Target, an archaeal DUF2769 domain-containing protein: MDAFEKLQSELNALSEEERRNEIASMKGECICPDCPTYTQCASENDERLYCFLGKSPECIQSEQGCICPDCPVADKAGLTNIYFCTAGSEKAMRQEK

Starting design, an 86-residue minibinder: SEEAEELVAAAFEILKLLRKIRESEKSDEEVEREAEERAEELARGIEELVREHREEFSERQLREFYDLRDLIRRKAEEVRERRLAQ

Folding the sequences together gives this model.
């Protein structure tokens, strides 16, 4: 069980309120707004934390560089993929493998 | 391949180290230089992996490797530039 799987287990064990607070905390650490691939559309819709929440529905349609490996969330969650904003969450990408 | 997976894992580790250096108000110059050297070695390792195995990777995978190489070099350069500006 790697760090991501452990974190998912811990999140699943939390109450709904505690989980929301943890997600909010990770949103605060997320650096997607500083990414060259991030758009004004994404900013206006307060999109972030694609690694957990899933790909952008419409706002991000091209890949212009990825900084997720430099993100504090990537470190804390043991993320092993990039371009979550166009490809989906870490969990979704693991299931496709 | 196991080689590609090992390089990606190492890339995340070196980026974590470089980020911690940048977030520190003061760090050991020797530690900074070692991190920068390891970052460049990894960037070159990614280039070699792509050169030797290009046909094994999809266009998307190749783009991801090049983006990772570029990110590593950029973050190492940021550490060096901050040190030289002080």
């Amino acid at each position: 069980m790697d760090a991501f799987e452990k974190l998912q287990s811990e999140l699943n064990a939390l109450s709904e309120e505690e989980r929301r607070n943890e997600i909010a905390s990770m949103k605060g650490e997320c650096i997607c707004p500083d990414c060259p691939t991030y758009t004004q559309c994404a900013s206006e819709n307060d999109e972030r934390l694609y690694c957990f929440l899933g790909k952008s529905p419409e706002c991000i349609q091209s890949e212009q560089g990825c900084i997720c490996p430099d993100c504090p969330v990537a470190d804390k969650a043991g993320l092993t993929n990039i371009y979550f904003c166009t490809a989906g969450s870490e969990k979704a990408m693991r299931q496709e493998k | 391949s196991e080689e590609a997976e090992e390089l990606v894992a190492a890339a995340f580790e070196i980026l974590k180290l470089l980020r911690k250096i940048r977030e520190s108000e003061k760090s050991d110059e020797e530690v900074e230089r070692e991190a920068e050297e390891r970052a460049e070695e990894l960037a070159r390792g990614i280039e070699e992996l792509v050169r030797e195995h290009r046909e094994e990777f999809s266009e998307r995978q190749l783009r991801e490797f090049y983006d990772l190489r570029d990110l590593i070099r950029r973050k190492a350069e940021e550490v060096r530039e901050r040190r030289l500006a002080q």

The site on the target combines nonpolar side chains (Ile67, Pro69, Leu79, Ile82) and the ring of Tyr83 with the acidic Glu63, Asp70 and Asp75. The binder meets it with helices 1 and 3. Its Phe12, Leu15, Leu68 and Leu71 gather around target Pro69, while several of its arginines and lysines pair with the acids. All structures and binding effects here come from computation rather than experiment. Each candidate is made from, and compared with, the best design so far, which I call the reference.

The first candidate changes glutamate 64 to aspartate in helix 3 and is expected to be a weaker binder. Glu64 rests against target Ile82 and Tyr83, whereas the mutant has no reliable modelled pose. Aspartate keeps the charge but is one methylene shorter, which may cost some packing in this background.

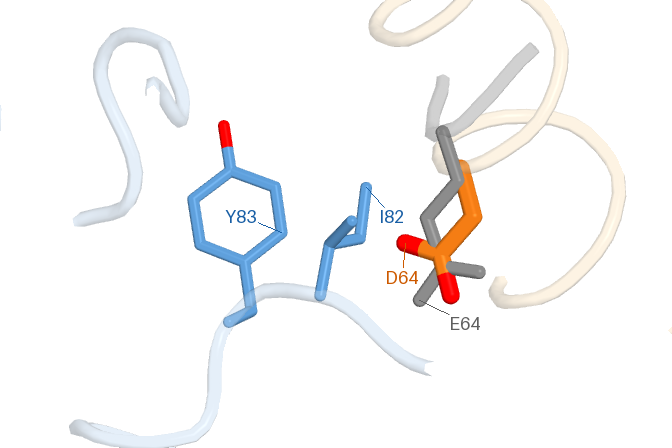
Glutamate 64 to aspartate beside target Ile82 and Tyr83, with the old side chain gray, the new one orange and target residues blue. Here and below, any dashes link polar atoms that lie close in one sampled model; only those that persist from model to model count as bonds in the text.

Combining arginine 63 to glutamate with leucine 68 to valine also gives a weaker predicted binder, with an uncertain placement. Binder Arg63 forms a salt bridge with target Glu63, so the swap puts like charges together, and valine has less reach toward target Pro69 than Leu68. Either could be responsible.

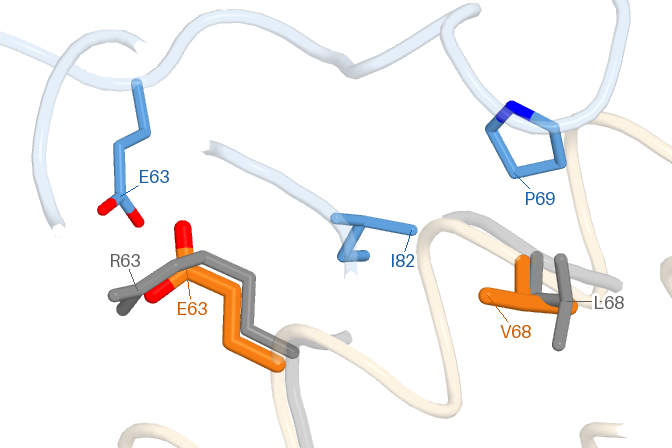
Arginine 63 to glutamate and leucine 68 to valine, with target Glu63, Pro69 and Ile82.

With leucine 71 to glutamate, the design is expected to be a far weaker binder. Leu71, on helix 3, lies against target Ile67 and Pro69. A carboxylate there would have to shed water to face nonpolar side chains, which probably explains why no convincing complex emerges.

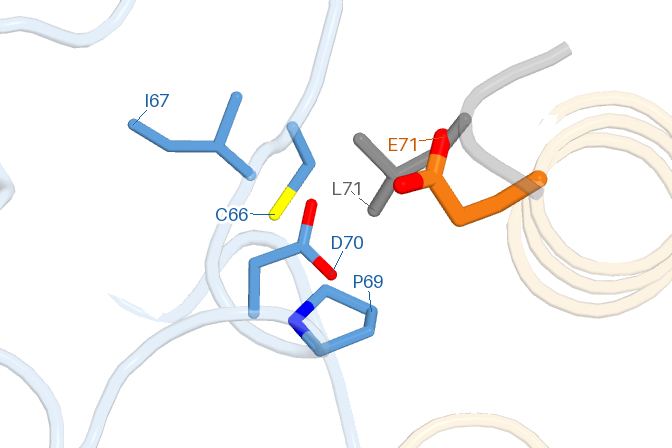
Leucine 71 to glutamate near target Ile67, Pro69 and Asp70.

Next come arginine 60 to tryptophan and arginine 74 to methionine, and predicted binding is much weaker. Arg60 makes a salt bridge to target Glu63 and a hydrogen bond to Thr86, while Arg74 only grazes target Ile67. Losing the salt bridge is a plausible reason the binder no longer settles, but the mutations are not tested separately.

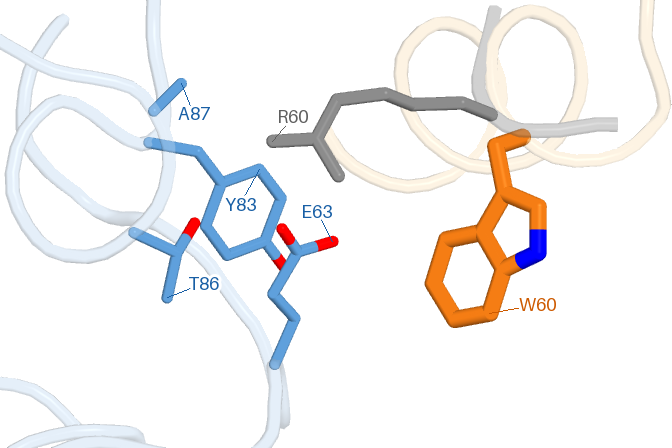
Arginine 60 to tryptophan, overlaid on the earlier pose near target Glu63, Tyr83 and Thr86.

Leucine 71 to alanine, together with arginine 74 to isoleucine, is expected to make a far weaker binder. Alanine is too short to cover target Ile67 and Pro69 as leucine does, and no dependable pose is found. Alongside the glutamate result, this suggests position 71 needs nonpolar bulk, though the change at 74 may contribute.

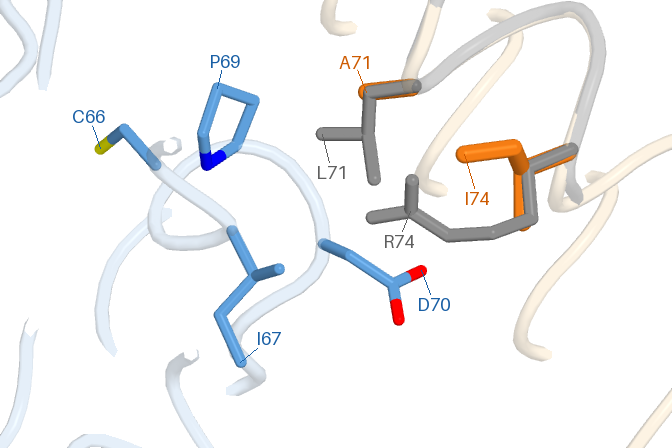
Leucine 71 to alanine and arginine 74 to isoleucine, overlaid on the earlier pose beside target Ile67 and Pro69.

For arginine 60 to glutamate plus lysine 75 to arginine, the prediction is a much weaker binder with no clear docking position. The first mutation turns attraction to target Glu63 into likely repulsion. The second keeps its charge but reshapes a side chain that both leans on target Asp70 and pairs with it. Chemistry points toward the charge reversal, without proving it.

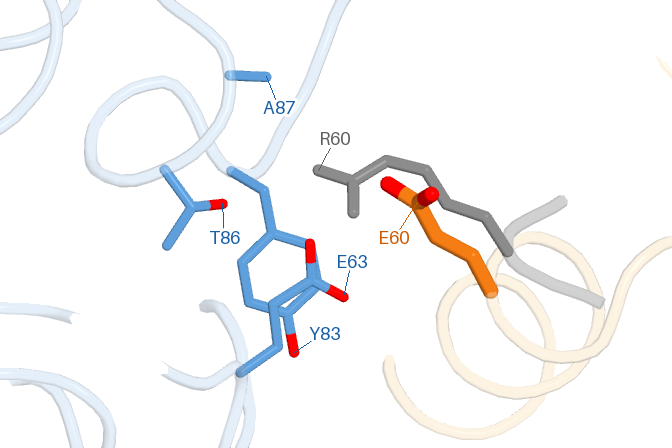
Arginine 60 to glutamate with target Glu63, Tyr83 and Thr86.

Changing glutamate 64 to lysine leaves expected binding about the same. Lysine keeps the packing against target Ile82, gives up Tyr83, and hydrogen bonds to Asn81 and the backbone of Thr80. Position 64 apparently accepts either charge, perhaps because the carbon stem does the packing. The mutation is not kept.

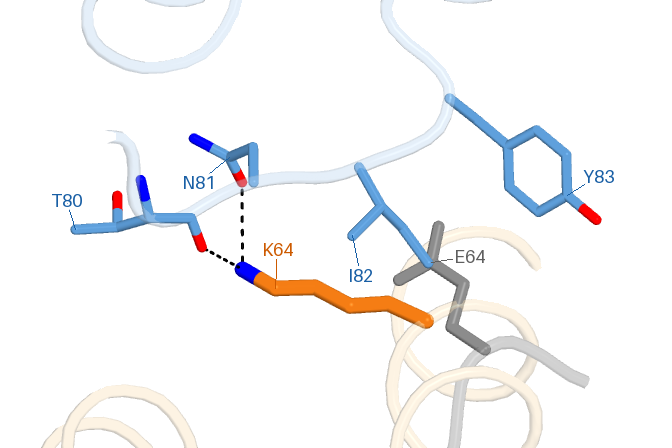
Glutamate 64 to lysine among target Thr80, Asn81, Ile82 and Tyr83.

A candidate carrying glutamate 59 to proline and leucine 68 to phenylalanine is expected to be a comparable binder. Position 59 has no lasting contact with the target in either form. Phe68 still touches target Pro69 and also reaches Ile82, so there seems to be room for a ring, but the starting design remains the reference.

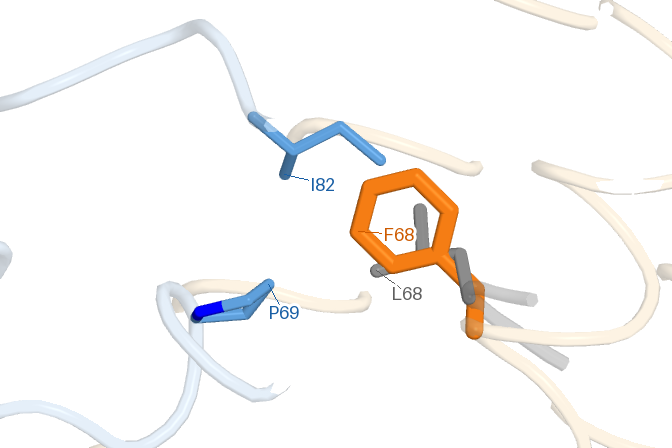
Leucine 68 to phenylalanine next to target Pro69 and Ile82.

Pairing leucine 15 to lysine with aspartate 67 to glutamine is expected to produce a far weaker binder, which cannot be placed reliably. Leu15 sits on target Pro69 from helix 1, so lysine would bring a charge into the nonpolar core. Asp67, on helix 3, both touches and hydrogen bonds to target Tyr83, a fit the longer glutamine may disturb. The two effects cannot be separated.

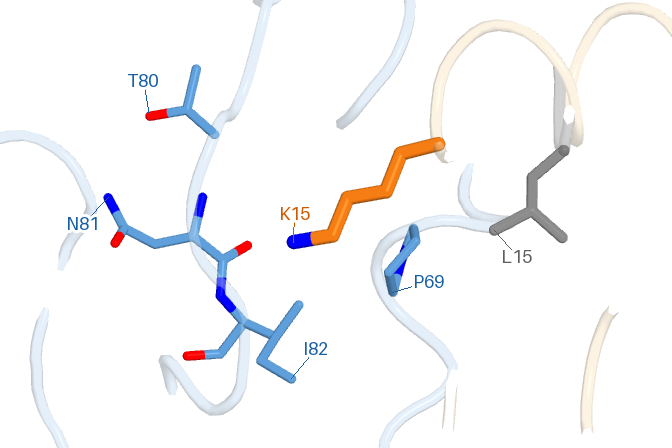
Leucine 15 to lysine, overlaid on the earlier pose near target Pro69, Thr80, Asn81 and Ile82.

Alanine 10 to arginine in helix 1, with glutamate 32 to alanine in helix 2, is expected to give a stronger binder. Neither position engages the target steadily before or after, although binder Phe12 gains packing against target Ala74. The pair makes the binder more positive, which might suit an acidic site, but direct contacts do not explain the gain. Both mutations go into the new reference.

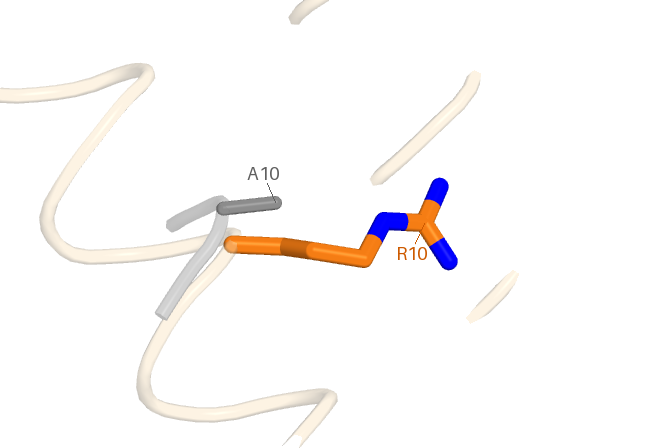
Alanine 10 to arginine, with no target residue near enough to draw.

On that background, lysine 16 to glycine and aspartate 67 to serine yield a weaker predicted binder. Glycine gives up the packing and salt bridge that Lys16 makes with target Asp75, although binder Lys20 now pairs with that acid. Ser67 hydrogen bonds to the backbone of target Cys66 instead of engaging Tyr83. The new contacts seem not to make up for the old, and glycine may also loosen helix 1.

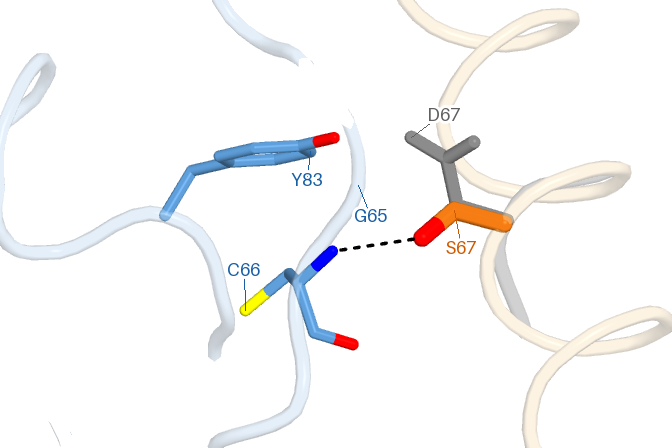
Aspartate 67 to serine with target Gly65, Cys66 and Tyr83.

Isoleucine 21 to alanine is expected to make neither a stronger nor a weaker binder. This helix 1 position has no persistent contact with the target as either residue, which fits the lack of effect. The reference keeps isoleucine.

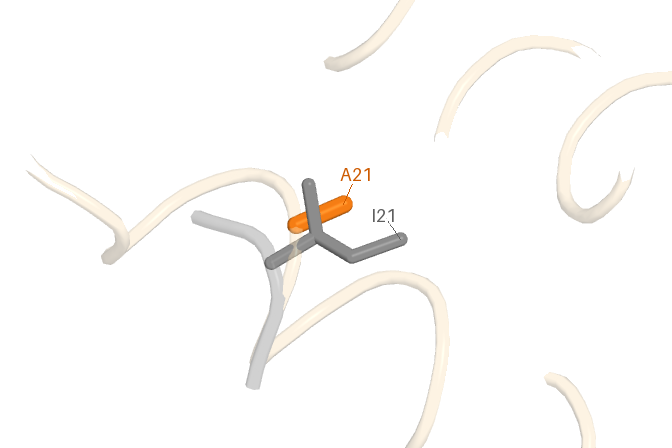
Isoleucine 21 to alanine, with no target residue close enough to show.

When arginine 19 to isoleucine comes with arginine 22 to tyrosine, the candidate is expected to be a much weaker binder. These helix 1 arginines form salt bridges with target Asp75 and Asp70, respectively. Neither replacement is charged, and the loss of one or both pairings may be why the pose becomes uncertain.

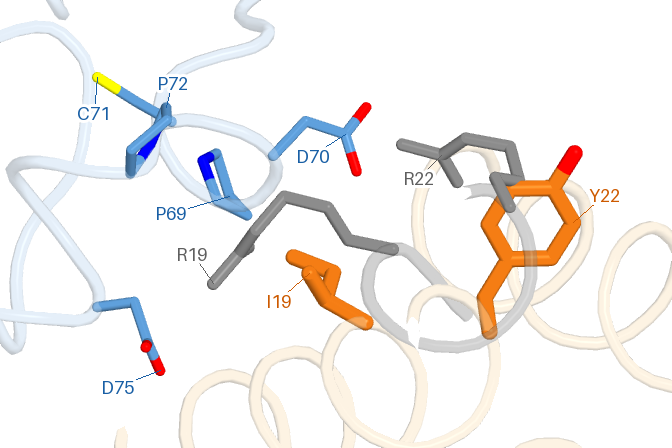
Arginine 19 to isoleucine and arginine 22 to tyrosine near target Asp70, Pro72 and Asp75.

Glutamate 64 to aspartate, now made on the current reference, leaves predicted binding essentially unchanged. Here Glu64 packs only against target Ile82, and aspartate preserves that contact. In the starting design there was also a Tyr83 contact to lose, which may be why the same mutation fares differently in the two backgrounds. Glutamate stays.

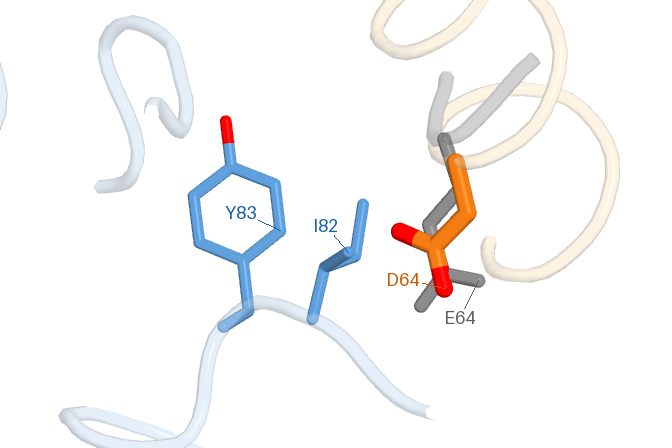
Glutamate 64 to aspartate alongside target Ile82 and Tyr83.

With arginine 19 to lysine alone, the expectation is a far weaker binder, lacking a trustworthy pose. Lysine retains the positive charge, so charge alone seems insufficient for the link to target Asp75. Arginine reaches farther, and its flat guanidinium group can offer paired hydrogen bonds to a carboxylate, either of which could matter.

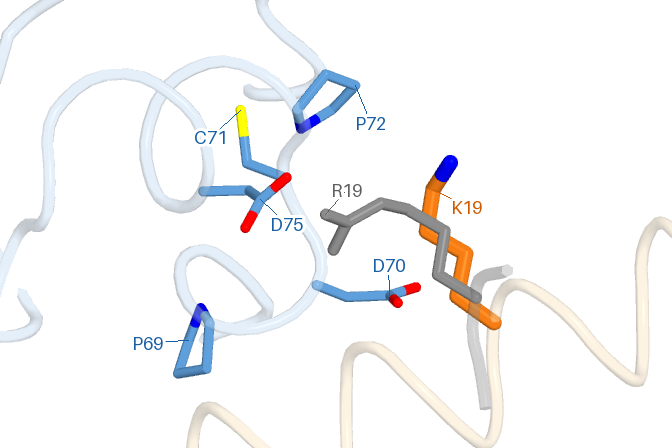
Arginine 19 to lysine near target Asp70, Pro72 and Asp75.

Arginine 19 to glutamine plus arginine 74 to tyrosine is expected to give a binder of similar strength, but in a different pose. Binder Gln19 has no salt bridge to target Asp75 and merely brushes the target's Glu16 and Arg19. Where binder Arg74 grazed target Ile67, Tyr74 lies against target Arg19, Ile23, Phe52 and Leu53. Because this is another surface, the result does not show that the original interface can spare arginine at 19. Neither mutation is kept.

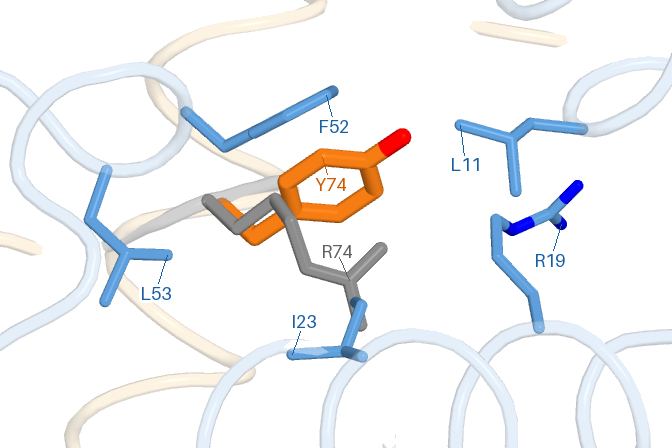
Arginine 74 to tyrosine, with the old binder overlaid on the new pose beside target Arg19, Ile23, Phe52 and Leu53.

Changing arginine 19 to leucine is expected to make a much weaker binder. Leucine suits a helix but cannot form the salt bridge with target Asp75, and no well-defined complex results. Taken with the lysine result, this suggests that the original pose depends on arginine specifically.

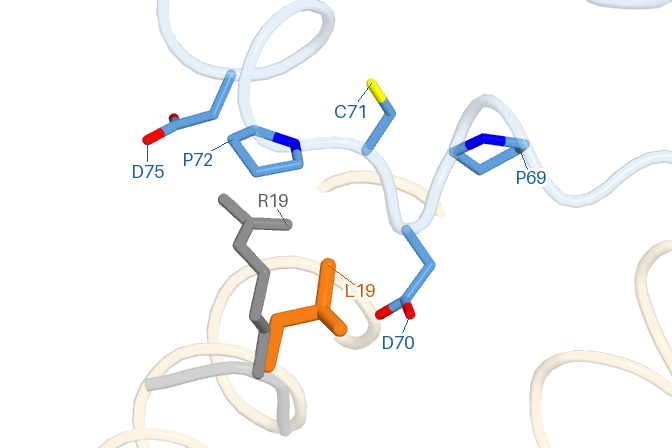
Arginine 19 to leucine, overlaid on the earlier pose near target Asp70, Pro72 and Asp75.

The candidate with arginine 63 to glutamine and lysine 75 to leucine is predicted to bind far more weakly, and its placement is unclear. Binder Arg63 pairs with target Glu63, and binder Lys75 with target Asp70. Neutral replacements remove both salt bridges from helix 3, a likely cause, though their separate shares are unknown.

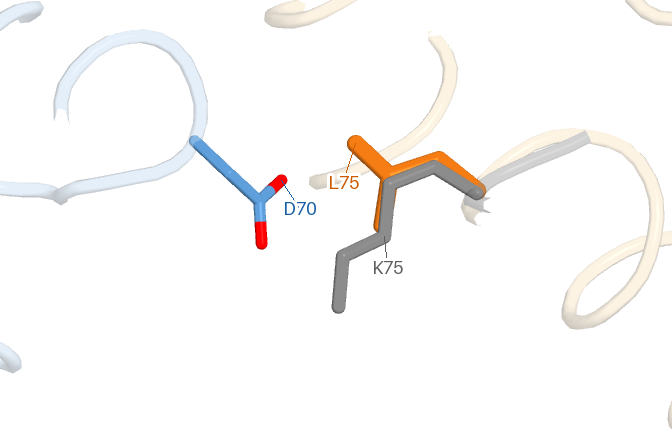
Lysine 75 to leucine, overlaid on the earlier pose beside target Asp70.

With leucine 15 to valine, the design is expected to be a far stronger binder. Valine keeps the packing against target Pro69 and adds Asp70. Binder Arg19 also comes to rest on Asp70, while binder Leu68 loses its contact with Pro69. A shorter side chain that is still nonpolar may let helix 1 sit closer to the target. This candidate becomes the reference.

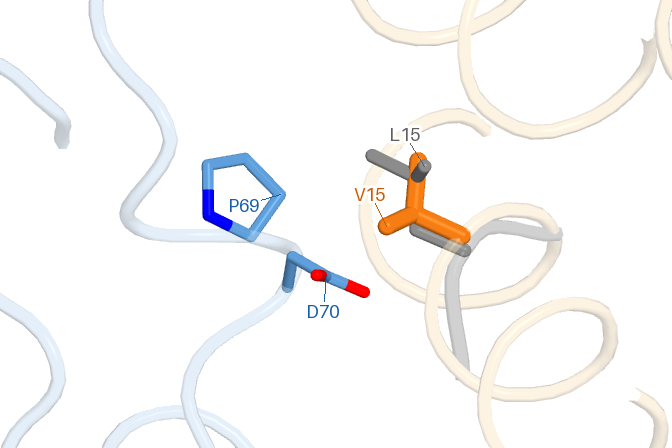
Leucine 15 to valine next to target Pro69 and Asp70.

The best design overall carries alanine 10 to arginine, leucine 15 to valine and glutamate 32 to alanine. It is expected to be a far stronger binder than the starting design, and its interface is modelled with confidence.

Final design: SEEAEELVARAFEIVKLLRKIRESEKSDEEVAREAEERAEELARGIEELVREHREEFSERQLREFYDLRDLIRRKAEEVRERRLAQ

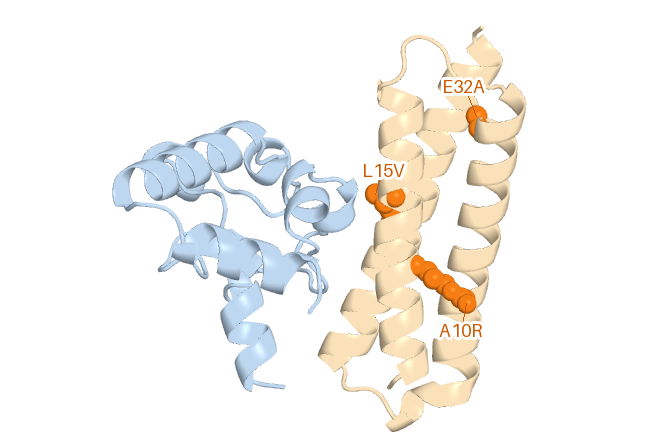
The final complex, with the target pale blue, the binder pale orange and the side chains that differ from the start as orange spheres.

For this target, the predictions favor a nonpolar core around its Ile67, Pro69 and Ile82. The binder supplies that with an aromatic Phe12, a compact Val15, a full-sized Leu71 and a leucine at 68, where phenylalanine also seems to fit. Binder Asp67 adds a hydrogen bond to target Tyr83, and position 64 can pack against target Ile82 with either charge.

Around the core, they favor positive side chains facing the target's acids: binder Lys16, Arg19 and Lys20 toward Asp75, binder Arg22 and Lys75 toward Asp70, and binder Arg60 and Arg63 toward Glu63. Outside the interface, Arg10 and Ala32 are favored as a pair. The clearest things to avoid, because single mutations isolate them, are lysine or leucine at 19 and glutamate at 71. With less certainty, since the evidence comes from paired mutations, the predictions also argue against a charge at 15, a very small residue at 71, and neutralizing or reversing the other salt-bridging residues tested.